Mutations of a nanobody directed at HrsA

The target was the heat-responsive suppressor HrsA from Spirochaetota.

Target sequence: MPVLCDFIGQDGFLLHPGFGDARSLFASMLPALGSKCRTEDHEKLLDGLLSREELSSTAIGHECAVPHIHSDLVSETGIVIAVLDRSLDFGEELPVRIVCLLAGPVGETNQHLQLLSRVCQFLYDDEFRARMIACTTVDELRDLVQKRDAR

Starting nanobody, numbered sequentially along the chain: QVQLVESGGGLVQAGGSLRLSCAVSGRTFSTYNMGWFRQAPGKEREFVATILWSGGETLYADSVKGRFTISRDTAKNMVFLQMNSLKIEDTALYYCAVHTKNVDDIFMIVLKADYWGQGTQVTVSS

Modelled complex:
């Protein structure tokens, strides 16, 4: 039974989004949250994501990062996945090609732990990461993640 | 550096209890997030429970909530997992893990545990 994909919206898969730095990348990902976060709140949420990243990088190795934030600005948990066409430097010489962003309400800590643990299971799988990077369309990326999540 | 040694696994009948222990040794005992994970045969490793070292707050996977209790003994630098009402699906290799950075983000234990034990086998029979 899929668990992770219940939290990824139709527009929650981004392939090769434009970016200049982490801020611009995260800004391009937040609209995929749709009604889970109002557009007027995106800048506050973005500031929170960056402030969280400054405390302790969410780069987990293997060219992956898992930025996350828990905020009253978010009405229900959302996950957005981006595969980059080039490395993004997350500081500390930690290059990143795959970004899995989680935003959710305060008080859903147990749900968020379970989701983040599942994200790590996927991202620590070398073959799966290679397939994600090799995708050429959003439909391929979505299908790949959905099939893995159904296993 | 930091070394983790689990013990307390074994064979138990469904409905029974076991208590796992994890001895933590190394050069620092400042704020660690500690956690238990498990891996059943043919499945991926999954989160079980975590405890904040400094504050003692705990969180559990839904599958074990109400049956398992994580606790710690700061004087002995040990973490425990009390497992009650065991089910056949609890059969797994159980790992202790730590994240050695700032405790203000409990999620880092699931994202990037820094040190892992070798695991202790728990087998639940009918």
């Amino acid at each position: 039974m899929p668990v992770l994909c219940d939290f990824i919206g139709q527009d929650g898969f981004l392939l090769h989004p434009g970016f200049g730095d982490a801020r611009s990348l995260f800004a391009s990902m937040l609209p995929a949250l749709g009604s889970k976060c109002r557009t007027e709140d995106h800048e506050k949420l973005l500031d929170g994501l960056l402030s969280r990243e400054e405390l302790s990088s969410t780069a987990i190795g293997h060219e992956c990062a898992v930025p996350h934030i828990h905020s009253d600005l978010v009405s229900e948990t959302g996950i957005v996945i981006a595969v980059l066409d080039r490395s993004l430097d997350f500081g500390e010489e930690l290059p990143v090609r795959i970004v899995c962003l989680l935003a959710g309400p305060v008080g859903e800590t147990n749900q968020h732990l379970q989701l983040l643990s599942r994200v790590c299971q996927f991202l620590y799988d070398d073959e799966f990461r290679a397939r994600m990077i090799a995708c050429t369309t959003v439909d391929e990326l979505r299908d790949l993640v959905q099939k893995r999540d159904a296993r | 550096q930091v070394q983790l040694v689990e013990s307390g696994g074994g064979l138990v009948q469904a409905g029974g209890s076991l208590r796992l222990s994890c001895a933590v040794s190394g050069r620092t005992f400042s704020t660690y997030n500690m956690g238990w994970f498990r891996q059943a045969p043919g499945k991926e490793r999954e989160f079980v429970a975590t405890i904040l070292w400094s504050g003692g707050e705990t969180l559990y996977a839904d599958s074990v909530k109400g049956r398992f209790t994580i606790s710690r003994d700061t004087a002995k630098n040990m973490v425990f997992l009390q497992m009650n009402s065991l089910k056949i699906e609890d059969t797994a290799l159980y790992y202790c893990a730590v994240h050695t950075k700032n405790v203000d983000d409990i999620f880092m234990i699931v994202l990037k545990a820094d040190y892992w034990g070798q695991g202790t086998q728990v087998t639940v029979s009918s």

All structures and outcomes reflect a model's prediction of the interface and were not measured in a laboratory.

Step 1. The mutations N102R and F107Y were made in CDR3. Asn102 had no steady target contact, while Phe107 packed against target His70, Thr109, His112, Leu113 and Leu116. The variant was predicted to bind better than the starting design and became the current lead. Arg102 also lacked a steady contact, whereas Tyr107 kept most of the packing and hydrogen-bonded to His70. The added hydroxyl may have suited this partly polar patch, but neither mutation was tested alone.

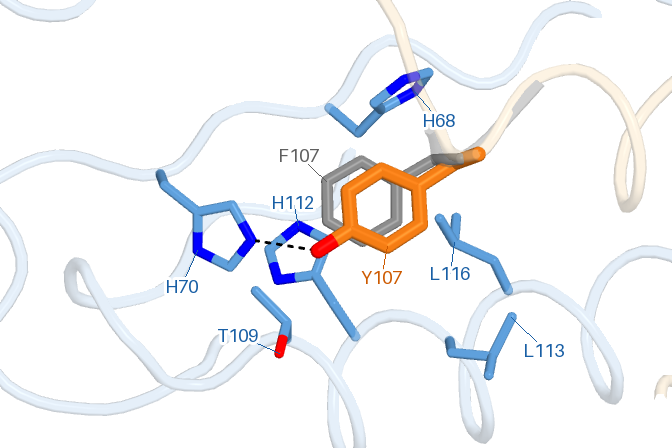
F107Y, with the old side chain in gray, the new one in orange, and target residues including His70, His112, Leu113 and Leu116 in blue. Here and below, any dashes link polar atoms that lie close in one sampled model; only those that persist from model to model count as bonds in the text.

Step 2. K112D reversed the charge of a CDR3 lysine that lay against target Ile60. Predicted binding stayed put, and the current lead was kept. Asp112 also rested on Ile60, suggesting that this contact depended little on charge.

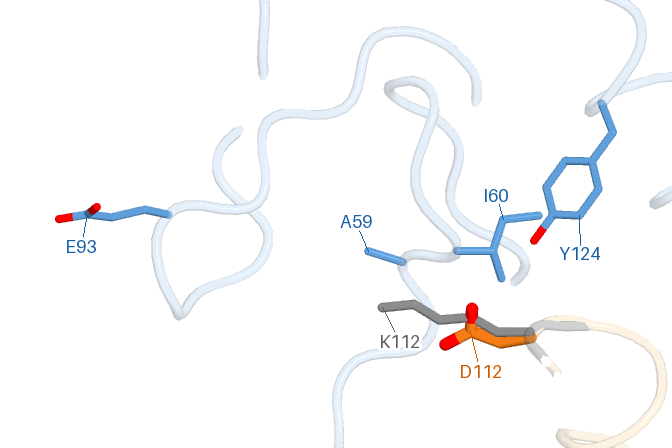
K112D near target Ala59, Ile60, Glu93 and Tyr124.

Step 3. L59W replaced a CDR2 leucine that touched target Thr109 and Leu113. The modelled result was a large gain in binding, and the variant became the current lead. Trp59 kept both contacts and reached target Asn110, its broad ring probably covering more of the helix surface. In the binder framework, Phe47 gained contacts with target Gln114 and Ser117, and Arg45 with target Gln121. Hydrogen bonds from binder Asp62 to target Asn110 and binder Tyr107 to target His70 were lost.

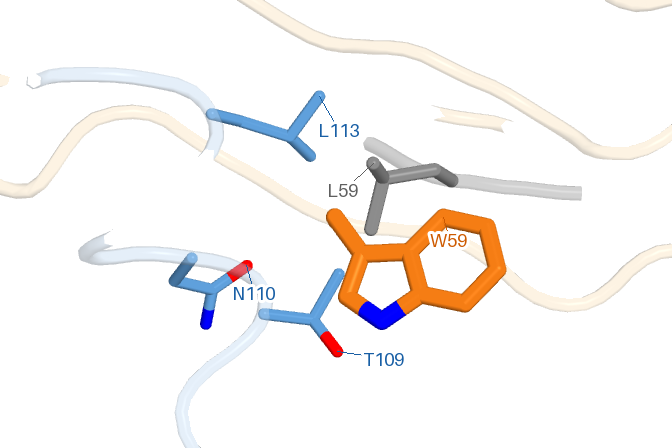
L59W against target Thr109, Asn110 and Leu113.

Step 4. Y107K removed a CDR3 ring that now packed on target His68, His70, Thr109, His112, Leu113 and Leu116 and hydrogen-bonded to Thr109. The variant's affinity was estimated to be lower than that of the current lead, and it was set aside. Lys107 hydrogen-bonded to His70 but packed only on His68, Leu113 and Leu116. A flexible, charged chain probably filled this histidine- and leucine-lined site less well.

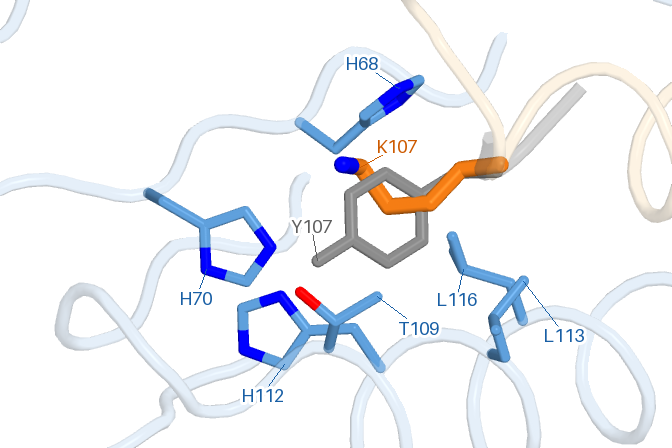
Y107K among target His68, His70, Thr109, His112, Leu113 and Leu116.

Step 5. V110E changed a CDR3 valine that sat on target Leu113, Leu116 and Ser117. The predicted change in binding was a large decrease, so the current lead stood. Glu110 hydrogen-bonded to Ser117 but lost Leu116, and binder Phe47 and Ala61 lost contact with target Gln114. One hydrogen bond probably could not repay the cost of placing a carboxylate against a hydrophobic surface.

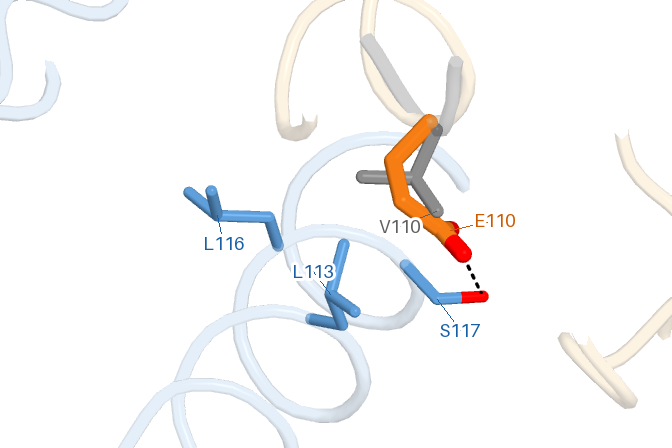
V110E beside target Leu113, Leu116 and Ser117.

Step 6. T50S in CDR2 and I109K in CDR3 altered two residues that only grazed target Leu113. The variant was likely a far poorer binder than the current lead and was dropped. It could not be placed on the target with confidence. A charge near Leu113 or disturbed packing within the nanobody might have been responsible, but the two mutations could not be separated.

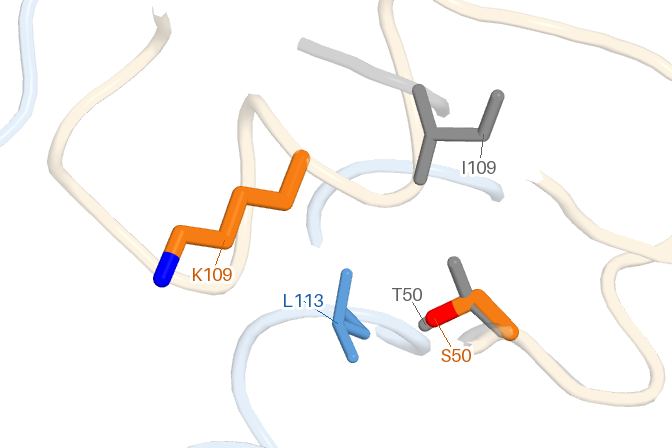
T50S and I109K near target Leu113, with the variant overlaid on the earlier design's pose.

Step 7. L111I and K112L were combined in CDR3. Leu111 packed on target Val66, Leu116 and Cys120, with a backbone hydrogen bond to target Tyr124, and Lys112 touched target Ile60. Computed binding was essentially unchanged, and neither mutation was retained. Both new residues reproduced these contacts, although binder Phe47 lost its backbone hydrogen bond to target Ser117. The hydrophobic site around binder position 111 appeared to accept either isomer.

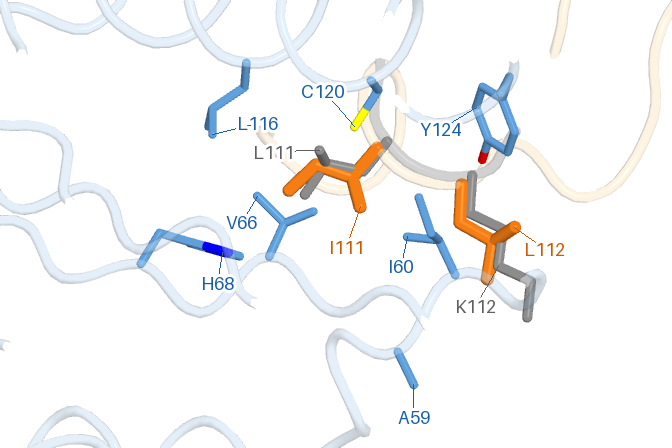
L111I and K112L with target Ile60, Val66, Leu116, Cys120 and Tyr124.

Step 8. Y107I exchanged the tyrosine lying between the target's His68/His70 strand and its Thr109–Leu116 helical segment. The prediction for binding was parity with the current lead, which kept its tyrosine. Ile107 lost target Thr109 but held the other packing partners, while binder Lys112 gained hydrogen bonds to the target backbone at Ser57 and Ala59. Nonpolar bulk therefore seemed to matter more here than a ring or hydroxyl.

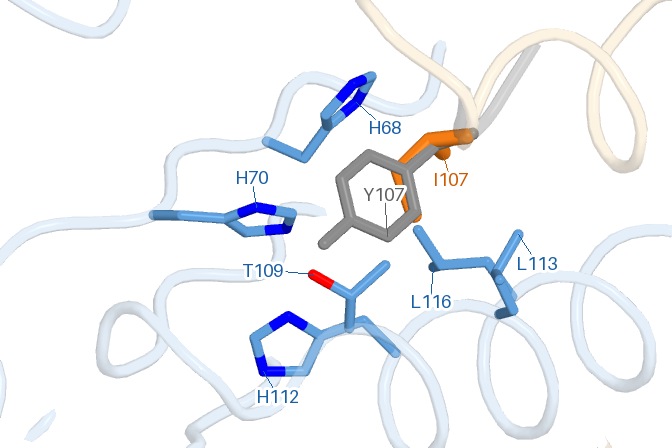
Y107I among target His68, His70, Thr109, His112, Leu113 and Leu116.

Step 9. D105E lengthened a CDR3 aspartate that packed on target Arg52 and His68, forming a salt bridge with the first and a hydrogen bond with the second. Estimated affinity was close to that of the current lead, and the mutation was not adopted. Glu105 lost the packing on His68 but preserved both polar interactions, suggesting that the carboxylate mattered more than its reach.

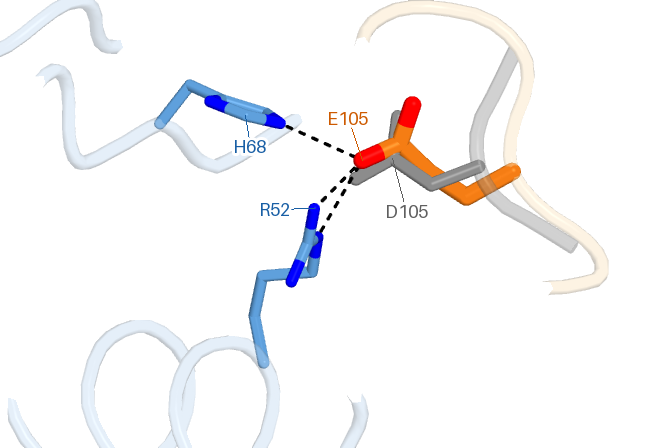
D105E beside target Arg52 and His68.

Step 10. V103I and I109Y enlarged two CDR3 residues that brushed target Ser56 and Leu113, respectively. The predicted effect on binding was a large decrease, and the pair was discarded. Ile103 remained marginal and Tyr109 had no steady contact, while binder Phe47 lost target Gln114 and binder Leu111 lost target Cys120. These changes did not fully explain the drop. As in step 6, binder Ile109 had been replaced, hinting that it supported the loop's shape, though it was never mutated alone.

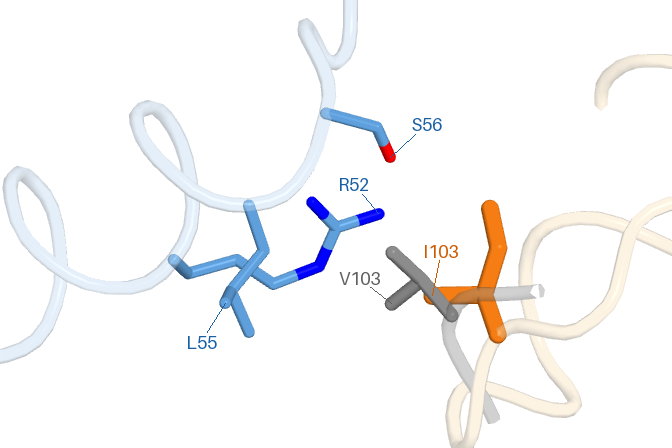
V103I near target Arg52, Leu55 and Ser56.

Step 11. W59L was paired with L111I. Binder Trp59 had covered target Thr109, Asn110 and Leu113, and binder Leu111 had packed on target Val66, Leu116 and Cys120. This variant was likely a much weaker binder than the current lead and was not kept. Ile111 held its contacts and added target Ile60, but Leu59 no longer reached Asn110, and framework contacts with target Gln114 and Ser117 disappeared. Given steps 3 and 7, removal of the tryptophan was the probable cause.

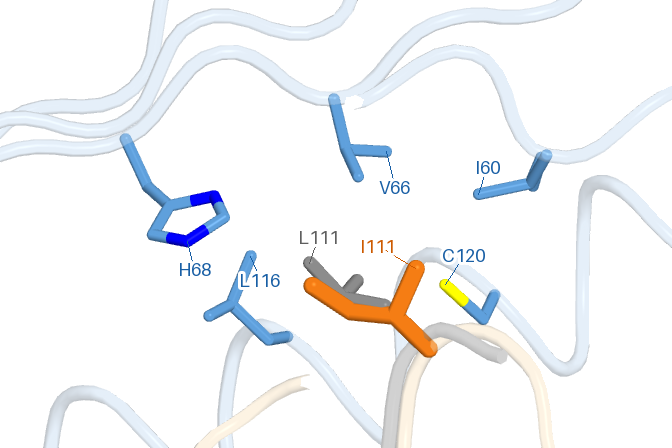
L111I among target Ile60, Val66, His68, Leu116 and Cys120.

Step 12. Y107P and L111F changed two CDR3 residues that shared target Leu116, the tyrosine also contacting the target histidines and the leucine target Val66 and Cys120. Predicted binding fell sharply, leaving the current lead in place. No reliable binding pose emerged. Proline may have distorted the loop, or phenylalanine may have crowded a site that had accepted leucine and isoleucine.

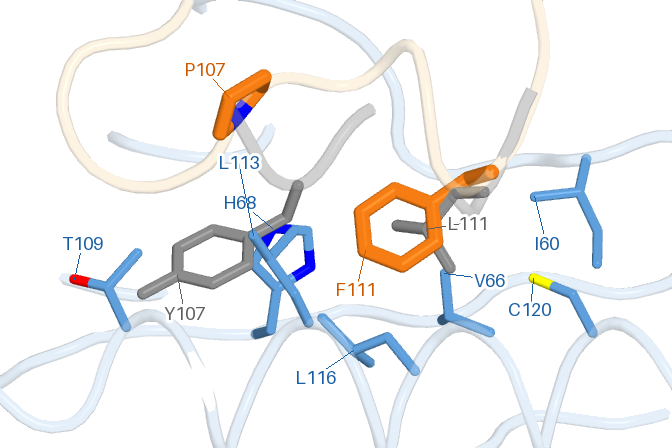
Y107P and L111F with target Val66, His68, Leu113, Leu116 and Cys120.

Step 13. Y107K and L111D put charges at the same two binder positions, which had packed on the target's histidine patch and its Val66/Leu116/Cys120 surface. The computed result was a large loss of binding relative to the current lead, and the variant was rejected. Its position on the target was again uncertain. Y107K alone had done less harm in step 4, so an aspartate facing nonpolar side chains probably added to the penalty.

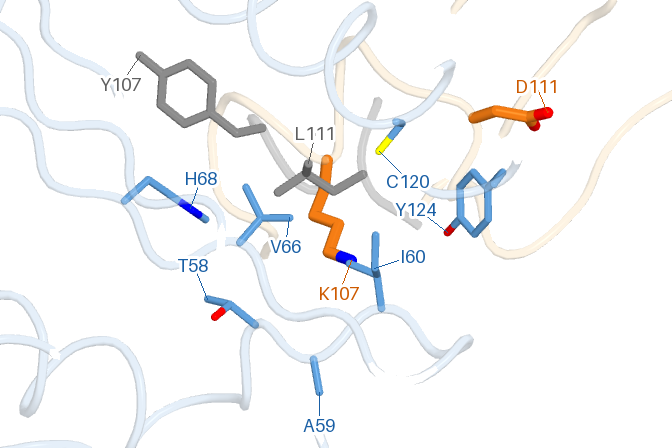
Y107K and L111D overlaid on the earlier design's pose, near target Ile60, Val66, His68, Cys120 and Tyr124.

Step 14. V103S replaced the CDR3 valine that only just reached target Ser56. The variant's affinity was estimated to be similar to that of the current lead, which was retained. Ser103 made no steady contact, suggesting that the valine had contributed little.

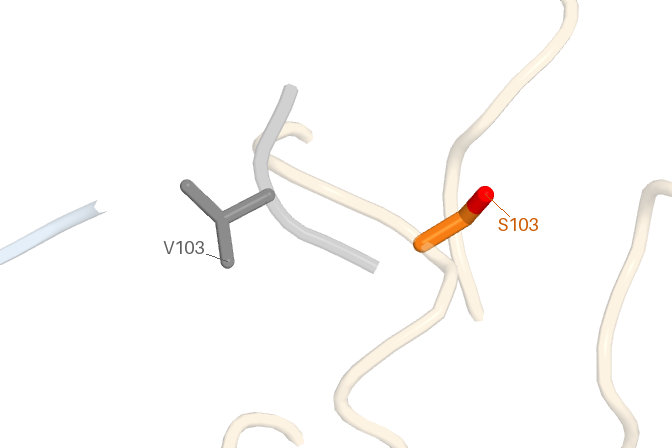
V103S, with the previous binder overlaid on the new pose and no target residue near enough to be drawn.

Step 15. T100G and V103D were introduced in CDR3, where Thr100 had no steady target contact and Val103 grazed target Ser56. The predicted change in binding was an increase, and the variant became the current lead. Gly100 made no steady contact, but Asp103 packed on target Arg52, formed a salt bridge with it and hydrogen-bonded to Ser56. A second carboxylate at this arginine was a plausible source of the gain, although glycine may also have helped the loop adjust. Binder Glu44 now lay near the like-charged target Asp125.

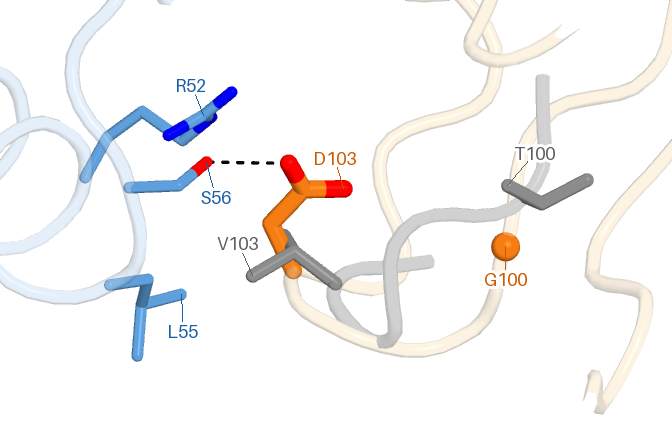
V103D and T100G near target Arg52, Leu55 and Ser56.

Step 16. R102F and Y107S were combined in CDR3. Arg102 lightly touched target Leu55 and Ser56, while Tyr107 spanned the target histidines, Thr109, Leu113 and Leu116. The variant was likely a far poorer binder than the current lead and was abandoned. Phe102 had no steady contact, Ser107 packed only on target His68, and binder Asp103 lost its packing on target Arg52. Serine was probably too small for the site, though R102F may have shared the blame.

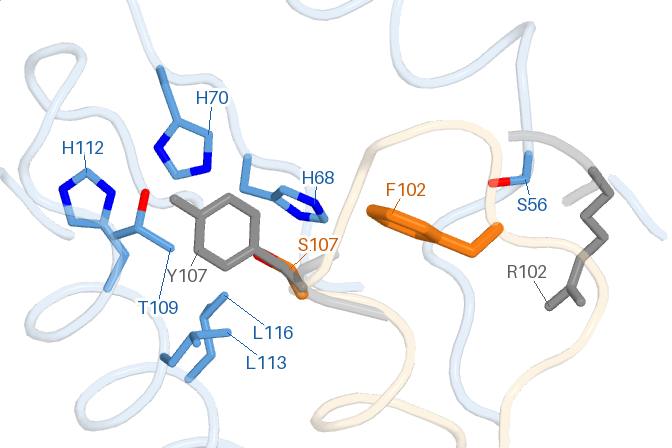
Y107S and R102F with target Ser56, His68, His70, His112, Leu113 and Leu116.

Step 17. M108R and V110I were made in CDR3. Met108 had marginal contacts with target Arg52, Ser57 and His68, and Val110 packed on target Leu113, Leu116 and Ser117. Modelled binding dropped steeply, and neither mutation was carried forward. Arg108 hydrogen-bonded to target Ser56 and the Ser57 backbone, and Ile110 kept the valine's partners, but binder Trp59 lost target Asn110 and binder Ala61 lost target Gln114. The contacts gave no clear explanation; repulsion from Arg52 and crowding by the isoleucine were both possible.

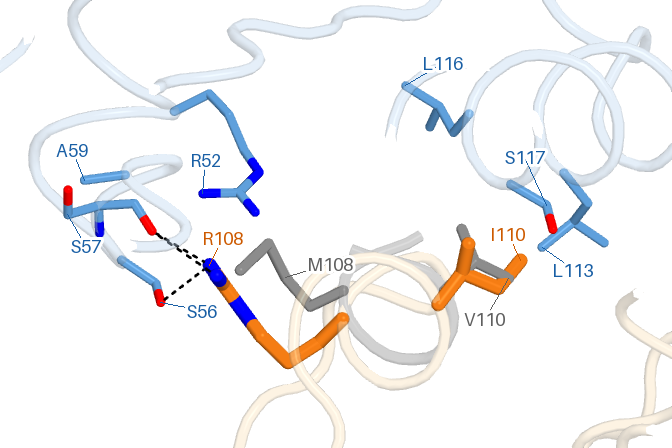
V110I and M108R with target Arg52, Ser56, Ser57, Leu113, Leu116 and Ser117.

Step 18. W59S and D105S shortened the CDR2 tryptophan on target Thr109, Asn110 and Leu113 and the CDR3 aspartate paired with target Arg52 and His68. The prediction was a large loss of binding relative to the current lead, and the variant was not taken up. Ser59 scarcely reached the helix, and Ser105 kept a hydrogen bond to His68 but no salt bridge. Both losses probably mattered, although their shares were not resolved.

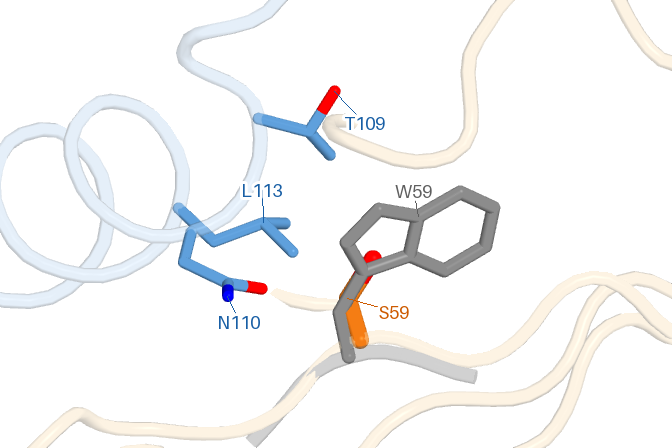
W59S beside target Thr109, Asn110 and Leu113.

The best design overall came from step 15 and carried L59W, T100G, N102R, V103D and F107Y. It was predicted to bind far better than the starting nanobody, with a confidently modelled interface.

Final sequence: QVQLVESGGGLVQAGGSLRLSCAVSGRTFSTYNMGWFRQAPGKEREFVATILWSGGETWYADSVKGRFTISRDTAKNMVFLQMNSLKIEDTALYYCAVHGKRDDDIYMIVLKADYWGQGTQVTVSS

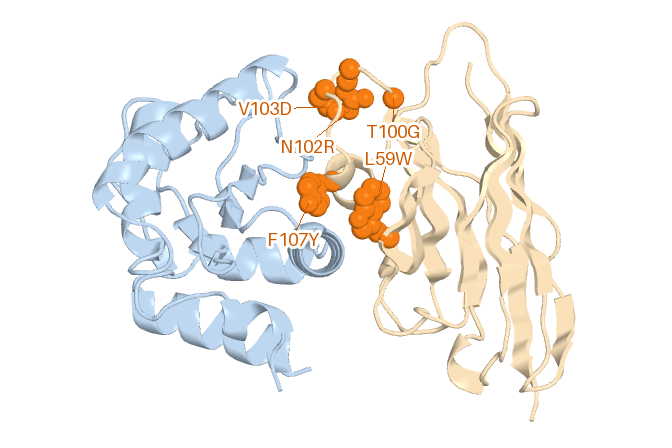
The final complex, with the target in pale blue, the binder in pale orange and side chains that differ from the start as orange spheres.

The predictions favored broad, largely nonpolar coverage of the target helix running from Thr109 to Cys120. The clearest gain came from tryptophan at binder position 59, over target Thr109, Asn110 and Leu113. Binder position 107 needed a bulky, uncharged side chain, with tyrosine and isoleucine performing alike. Valine suited binder position 110, on target Leu113 and Leu116, and leucine or isoleucine suited position 111, against target Val66 and Cys120. Binder framework residues Glu44, Arg45, Phe47 and Tyr60 to Asp62 supplied further contacts but were not varied.

Around target Arg52, the predictions favored carboxylates: aspartate or glutamate at binder position 105 and probably aspartate at 103. Binder position 112 tolerated lysine, aspartate or leucine. They argued against charges at binder positions 107 and 110, and probably 111, and against smaller side chains at 59 or serine at 107. Replacing binder Met108 or Ile109 also appeared risky, though that evidence came only from paired mutations. New hydrogen bonds did not rescue predicted binding in variants that gave up hydrophobic packing.